Designing a nanobody against a MaoC-like domain-containing protein

The target is a MaoC-like domain-containing protein from Gammaproteobacteria: MAPNKPRLEQAVTLSQQDFDRFAEISGDHNPIHVDPQYASVTRFGATVSHGMLLFSHLRALIARSWPGATLSMQELMFPAPAYADEALTVIVEARQPDDLFTTRVVKADGSVCLEGRARIHIAEENTP

The starting nanobody, numbered sequentially along its chain, is: EVQLVESGGGLVQAGGSLRLSCVASGISISNDLLAWYRQPPGNERDWVATIVNTVTSYADSVKGRFTVSRDNAKNTLYLQMNSLEPEDTATYYCWDYNHRIWGQGTLVTVSS

Predicted starting complex, target first:
Amino acid sequence: MAPNKPRLEQAVTLSQQDFDRFAEISGDHNPIHVDPQYASVTRFGATVSHGMLLFSHLRALIARSWPGATLSMQELMFPAPAYADEALTVIVEARQPDDLFTTRVVKADGSVCLEGRARIHIAEENTP
Amino acid sequence: EVQLVESGGGLVQAGGSLRLSCVASGISISNDLLAWYRQPPGNERDWVATIVNTVTSYADSVKGRFTVSRDNAKNTLYLQMNSLEPEDTATYYCWDYNHRIWGQGTLVTVSS
């Protein structure tokens, strides 16, 4: 039997205020993220998270897990939108055998809002 | 000699508790990604919990009932299992991702 891959998970829920704050920080004020009336007439029907906001939560999980780590490979796709106030799970899974991690942000129903891969290089401790 | 050795398994009635230990020798586990897996009879080995640095994660089936922890001074990984159910019956394995080693496993049997 093949073992399951070990993984790290973090529950996250993003509000419209989080979208608005990220727009201010990033400078990305595309109305699809910050204007509910504009978004309501699009194919999405409501505001959606910036892809990079989703990625920022993924990156934070990695940084808490391995302070000082760097990423040498980054693939990011955003197959489905993440709406305000949805329960999301940020997932980092170790792949065997090559230290490649799969990275995802998923909804409760299993839909994937962020899918990617990262090679994580953990900084070796230098004693001063 | 590098090894991981699990202990603490046994027979327990549903609703009971057990604490598993995984003692590492020949390596330090303090900076490692460590995980618990379990293999129910006749099934594949399933992920249970992960700990690395200050981050812990749990499979949905054990959230709120199981707690993973680490004592770096004793070079030991723990799994506290509460509110055990018959479906938790399995051989439990510890795993160190960084060193790519498994323990031998400890059997947990939960009777109804």
């Amino acid at each position: 039997m093949a073992p399951n891959k070990p993984r790290l998970e973090q529950a996250v829920t993003l509000s419209q205020q989080d979208f608005d704050r990220f727009a201010e920080i990033s400078g990305d004020h595309n109305p699809i993220h910050v204007d509910p009336q504009y978004a309501s007439v699009t194919r999405f029907g409501a505001t959606v998270s910036h892809g990079m906001l989703l990625f920022s939560h993924l990156r934070a999980l990695i940084a808490r897990s391995w302070p000082g780590a760097t990423l040498s490979m980054q693939e990011l796709m955003f197959p489905a939108p993440a709406y305000a106030d949805e329960a999301l799970t940020v997932i980092v899974e170790a792949r065997q055998p090559d230290d490649l991690f799969t990275t995802r942000v998923v909804k409760a129903d299993g839909s994937v809002c962020l899918e990617g891969r990262a090679r994580i290089h953990i900084a070796e401790e230098n004693t001063p | 000699e590098v090894q991981l050795v699990e202990s603490g398994g046994g027979l327990v009635q549903a609703g009971g508790s057990l604490r598993l230990s995984c003692v590492a020798s020949g390596i330090s586990i303090s900076n490692d990604l460590l995980a618990w897996y379990r293999q129910p009879p006749g099934n594949e080995r399933d992920w249970v919990a992960t700990i690395v640095n200050t981050v812990t994660s749990y499979a949905d089936s054990v959230k709120g009932r199981f707690t993973v922890s680490r004592d770096n001074a004793k070079n030991t990984l723990y799994l506290q299992m509460n509110s055990l159910e018959p479906e938790d019956t399995a051989t439990y394995y510890c795993w160190d991702y960084n060193h790519r080693i498994w323990g031998q496993g400890t059997l947990v049997t939960v009777s109804s």

All structures and binding effects here are computed, and only experiments could confirm them.

1. What happens with T50R in CDR2 and R100Y in CDR3? The candidate comes out far behind the starting design in the prediction, with no reliable placement on the target. T50 had hydrogen-bonded to the backbone of target R7 and rested against L8, where arginine may be too long. Tyrosine cannot keep R100's salt bridge to target D99. Either change could be responsible.

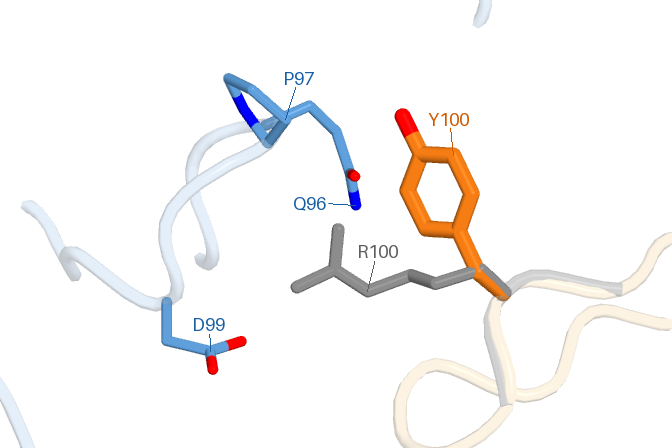
R100Y is overlaid on the parent's pose near target Q96, P97 and D99, with the old side chain gray, the new one orange and the target blue. Each close-up shows one of several predicted models, with close polar atoms joined by dashes; the description keeps to bonds found in a majority of the models.

2. How about T50E with the CDR3 change W95Y? This pair is predicted to weaken binding greatly, and no dependable complex emerges. Glutamate may put an unwelcome charge beside the target's greasy L8, while tyrosine offers less surface than W95 laid against target P6 and Q96.

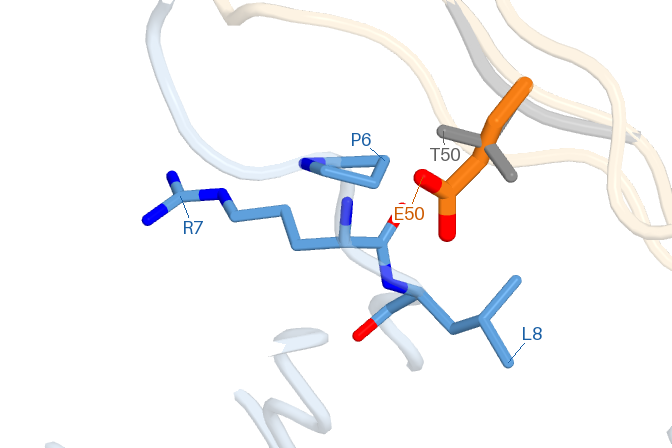
T50E is overlaid on the parent's pose beside target P6, R7 and L8.

3. What do T54V in CDR2 and W95L do? Together they are predicted to be beneficial, and both enter the parent, the best design so far. Position 54 only grazes target R64, before and after. L95 just brushes target P6 and leaves Q96. Binder Y97 and R100 lose their side-chain bonds to target D99, and Y97 also leaves F101. These contacts do not explain the gain.

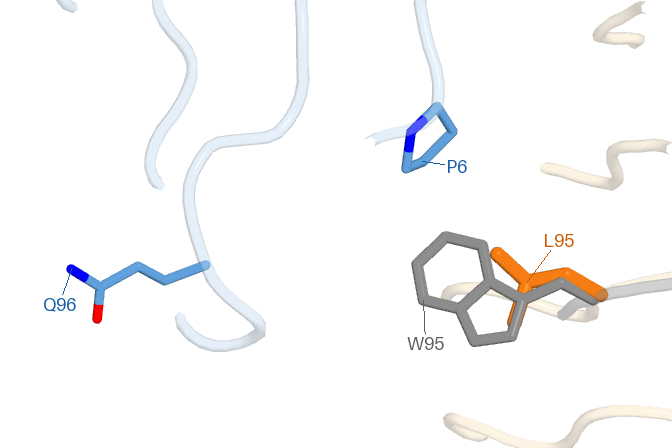
W95L is shown with target P6 and Q96.

4. Does D32Y in CDR1 make a difference? It is predicted to be neutral, so the parent stays. Aspartate had no lasting partner, whereas tyrosine hydrogen-bonds to target E124. Elsewhere, binder V55 gains contact with target L8, but Y37 loses a bond to the backbone of target K5, so gains and losses may cancel.

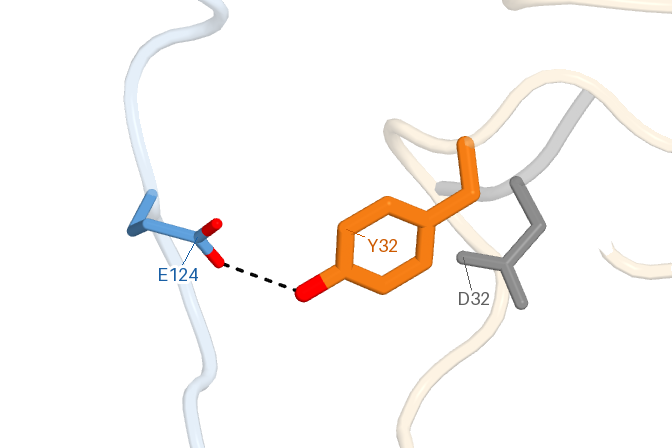
D32Y is shown with target E124.

5. What follows from N53S and S57F, both in CDR2? They are expected to reduce affinity sharply, leaving the binding pose uncertain. N53 had bonded to the backbone of R64 in the target's helix, which serine may be too short to reach. S57 lay against L8 and E9 in a target strand, where a phenyl ring may not fit.

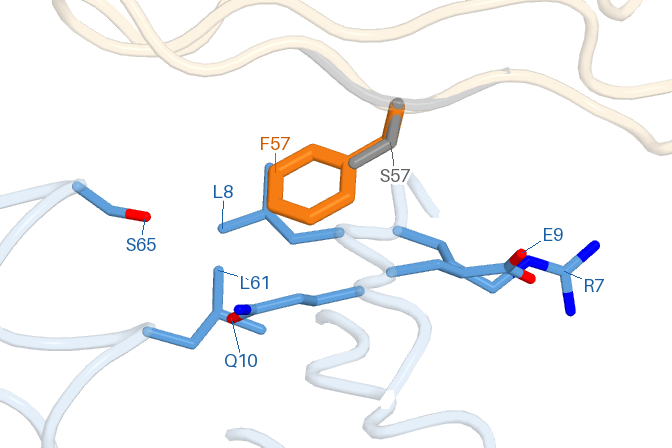
S57F is overlaid on the parent's pose among target R7, L8, E9, Q10, L61 and S65.

6. How do V52L and V55H fare in the same loop? The prediction puts them well behind and finds no convincing pose. V52 had nestled against target L8, S65 and W66, and V55 against L61, R64 and S65. Enlarging both probably crowds the space between strand and helix.

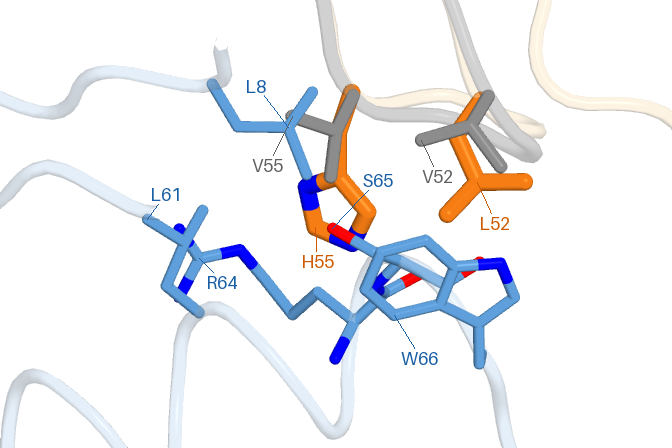
V52L and V55H are overlaid on the parent's pose near target L8, L61, R64, S65 and W66.

7. And V55A with S57G? The pair is predicted to strengthen binding and is carried forward. A55 sits against target L8 and S65, giving up L61 and R64. G57 loses serine's bond to the backbone of target E9, but neighboring T56 now pairs with E9, backbone to backbone. Framework W47 also settles onto target N4 and P6. Smaller residues may let the two main chains draw closer.

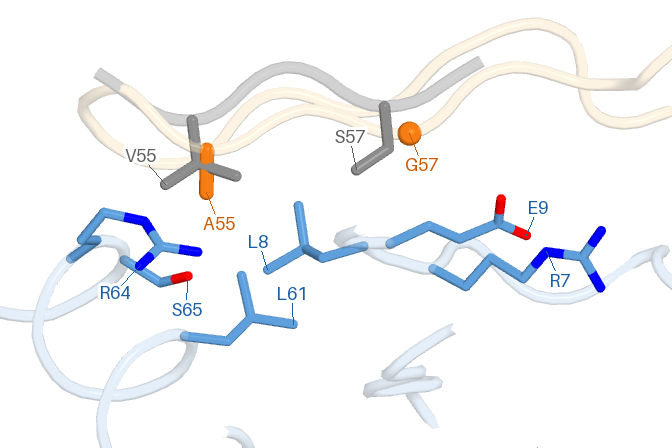
V55A and S57G are shown with target R7, L8, E9, L61, R64 and S65.

8. What if those positions take A55R and G57S? The result is predicted to be strongly deleterious, and the nanobody cannot be placed reliably. Serine was tolerated in earlier parents, so suspicion falls on arginine, which is long and charged where alanine had fitted against target L8 and S65. The changes are not tested separately, however.

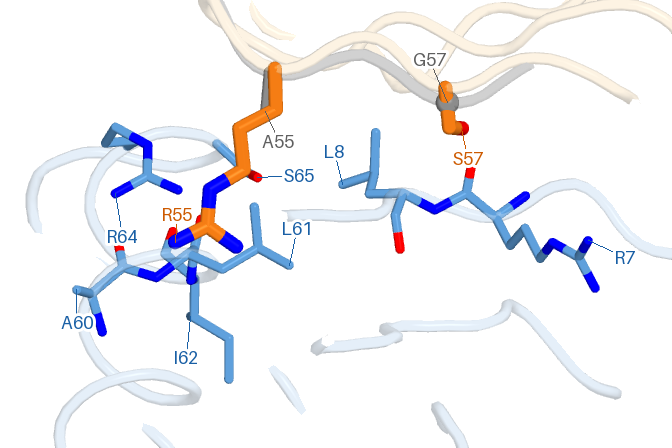
A55R and G57S are overlaid on the parent's pose near target R7, L8, L61, R64 and S65.

9. Where do T56Y in CDR2 and Y97S in CDR3 lead? The candidate falls far behind in the prediction, without a trustworthy pose. Binder Y97 had covered target P6, A94 and D98 and bonded to the backbone of R95, and serine is too small to do the same. Tyrosine at 56 might also disturb the backbone pairing with target E9.

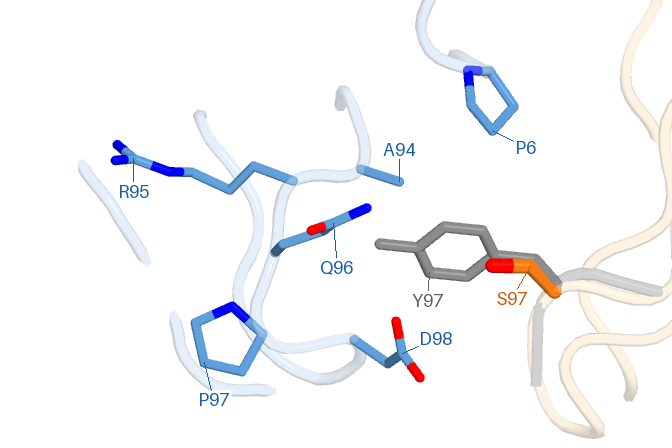
Y97S is overlaid on the parent's pose near target P6, A94, R95 and D98.

10. What does D32Y do alongside Y58I in CDR2? The combination comes out ahead in the prediction and becomes the parent. Y32 now leans on target E124, while position 58 still only skims E9. Binder N31 gains a backbone hydrogen bond with target W66, and N53 shifts its bond from the backbone of target R64 to that of S65. D32Y alone was predicted to be neutral, but in a different parent, so the credit cannot be assigned.

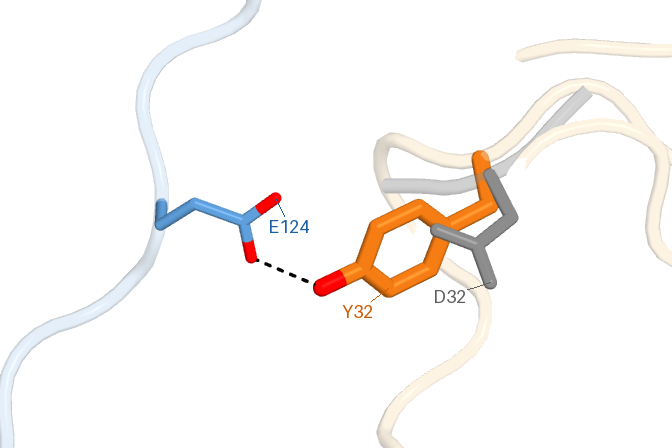
D32Y is shown beside target E124.

11. What is the effect of A55F with Y97H? A large drop in affinity is expected, and the modelled pose is unreliable. Phenylalanine probably overfills alanine's place by target L8 and S65. Histidine is smaller and more polar than Y97, which had rested on target P6, A94 and Q96.

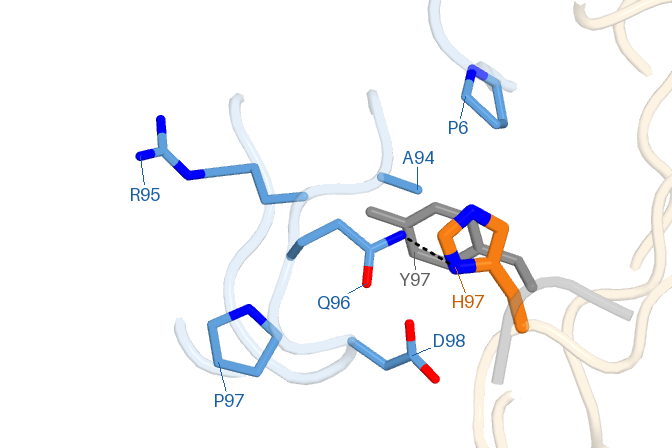
Y97H is overlaid on the parent's pose near target P6, A94 and Q96.

12. How does Y97W perform by itself? It is expected to enhance affinity and is kept. Tryptophan stays on target P6 and A94, although tyrosine's contact and backbone bond with Q96 disappear. Binder K63 also no longer sits near the like-charged target R7. A broad ring over this nonpolar patch plausibly matters more than the lost bond.

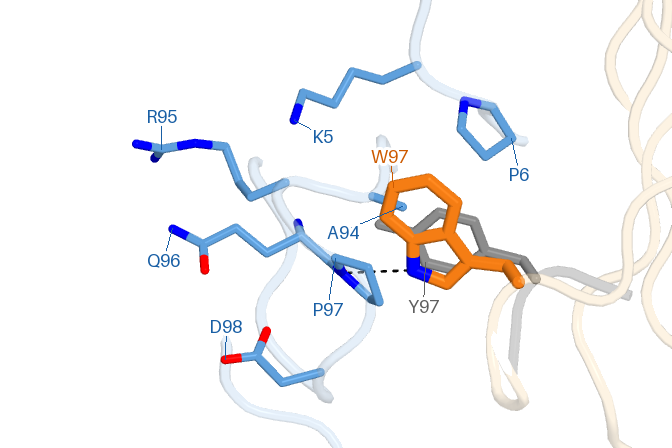
Y97W is shown with target K5, P6, A94 and Q96.

13. What comes of L33F in CDR1 with T50N? They are predicted to weaken binding substantially. F33 keeps target P6 and F101 and adds W66 and A94. N50 retains the bond to the backbone of target R7 but loses threonine's snug fit against R7 and L8, and framework Y37 lets go of target N4. The larger ring may displace its neighbors, or threonine's methyl group may be missed.

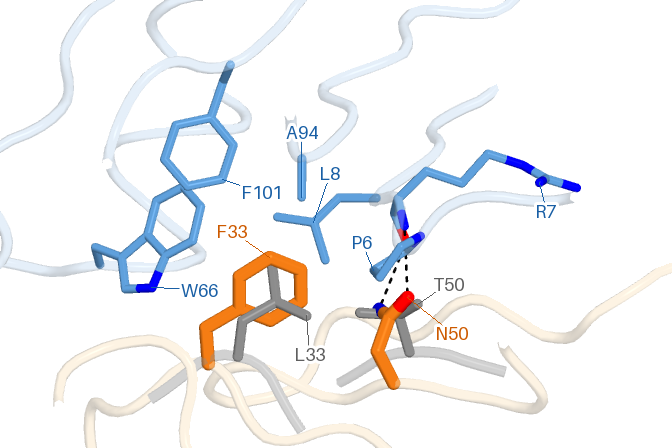
L33F and T50N are shown with target P6, R7, L8, W66, A94 and F101.

14. What happens when G57S and I58Y restore the starting residues? The prediction leaves this candidate far behind. S57 regains its bond to the backbone of target E9, and Y58 makes no stable contact. Meanwhile T56 loses its pairing with E9, T50 leaves target P6, and V54 leaves target R64. Serine may compete with the backbone pairing, though position 58 could also contribute.

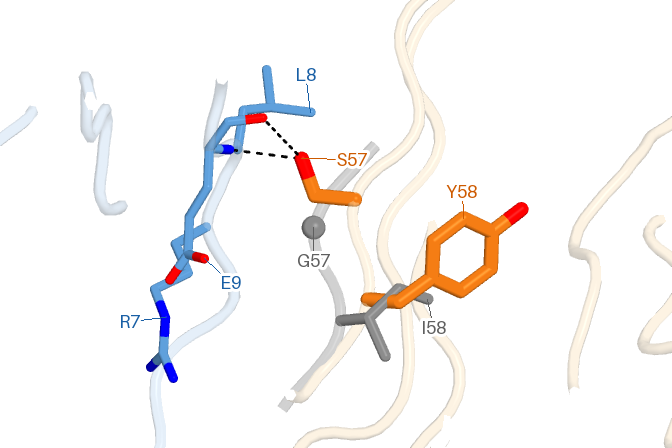
G57S and I58Y are shown with target R7, L8 and E9.

15. What about V54A with G57D? These are predicted to be highly deleterious, and no credible pose is found. Alanine trims the side chain that lay against target R64. Aspartate adds bulk and a negative charge near target E9, which may repel it.

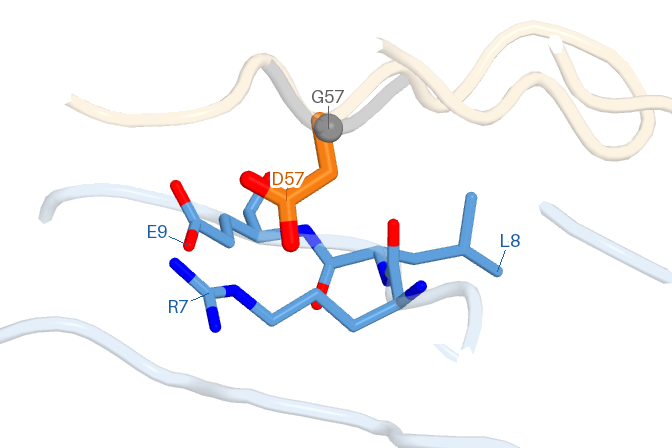
G57D is overlaid on the parent's pose beside target R7, L8 and E9.

16. Do S30H and N31K in CDR1 matter? The candidate comes out about level in the prediction, and the parent is retained. H30 hydrogen-bonds to target E125, which serine only grazed. K31 trades asparagine's hydrogen bond to E125 for a salt bridge, but the backbone bond with target W66 is gone. Polar contacts with the target's tail may gain little over contacts with water.

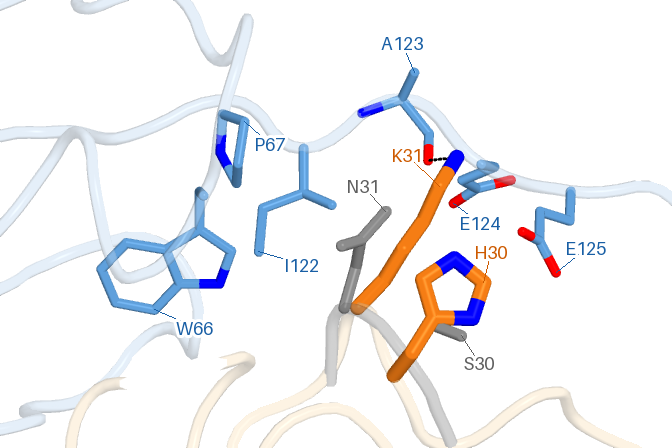
S30H and N31K are shown with target W66, P67, E124 and E125.

The best design is candidate 12, which carries D32Y, T54V, V55A, S57G, Y58I, W95L and Y97W. It comes out far ahead of the start in the prediction, with a confidently modelled interface.

Its sequence is: EVQLVESGGGLVQAGGSLRLSCVASGISISNYLLAWYRQPPGNERDWVATIVNVATGIADSVKGRFTVSRDNAKNTLYLQMNSLEPEDTATYYCLDWNHRIWGQGTLVTVSS

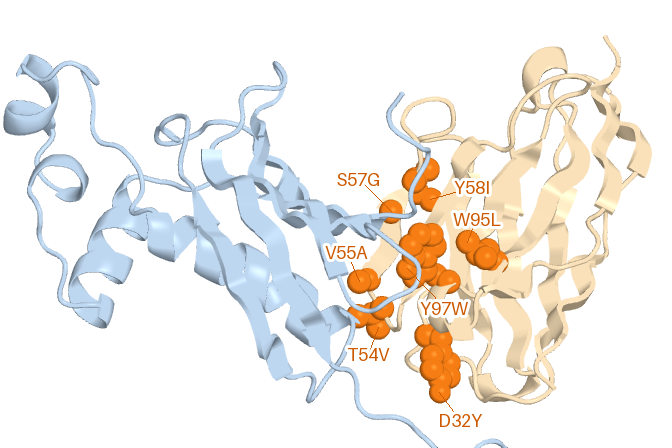
The final complex shows the target in pale blue, the binder in pale orange and the changed side chains as orange spheres.

The predictions favor a binder that follows the target from N4 to E9. Binder Y37 and W47 hold the N4 end, T50 bonds to the backbone of R7, T56 pairs with the backbone of E9, and K63 forms a salt bridge with that glutamate. Around the target's nonpolar P6, A94 and F101, they favor leucine at binder position 33 and a large aromatic at 97, where tryptophan is the only gain traced to a single change. Toward target L8 and the helix at R64 and S65, they favor compact residues, namely V52, V54, A55 and G57, with N53 bonding to the helix backbone.

The predictions disfavor candidates with bulky residues at 55, a ring or acid at 57, replacements for T50, or smaller polar residues at 97, although all of these came paired with another change. Added polar bonds to target E124 or E125 bring no clear predicted benefit.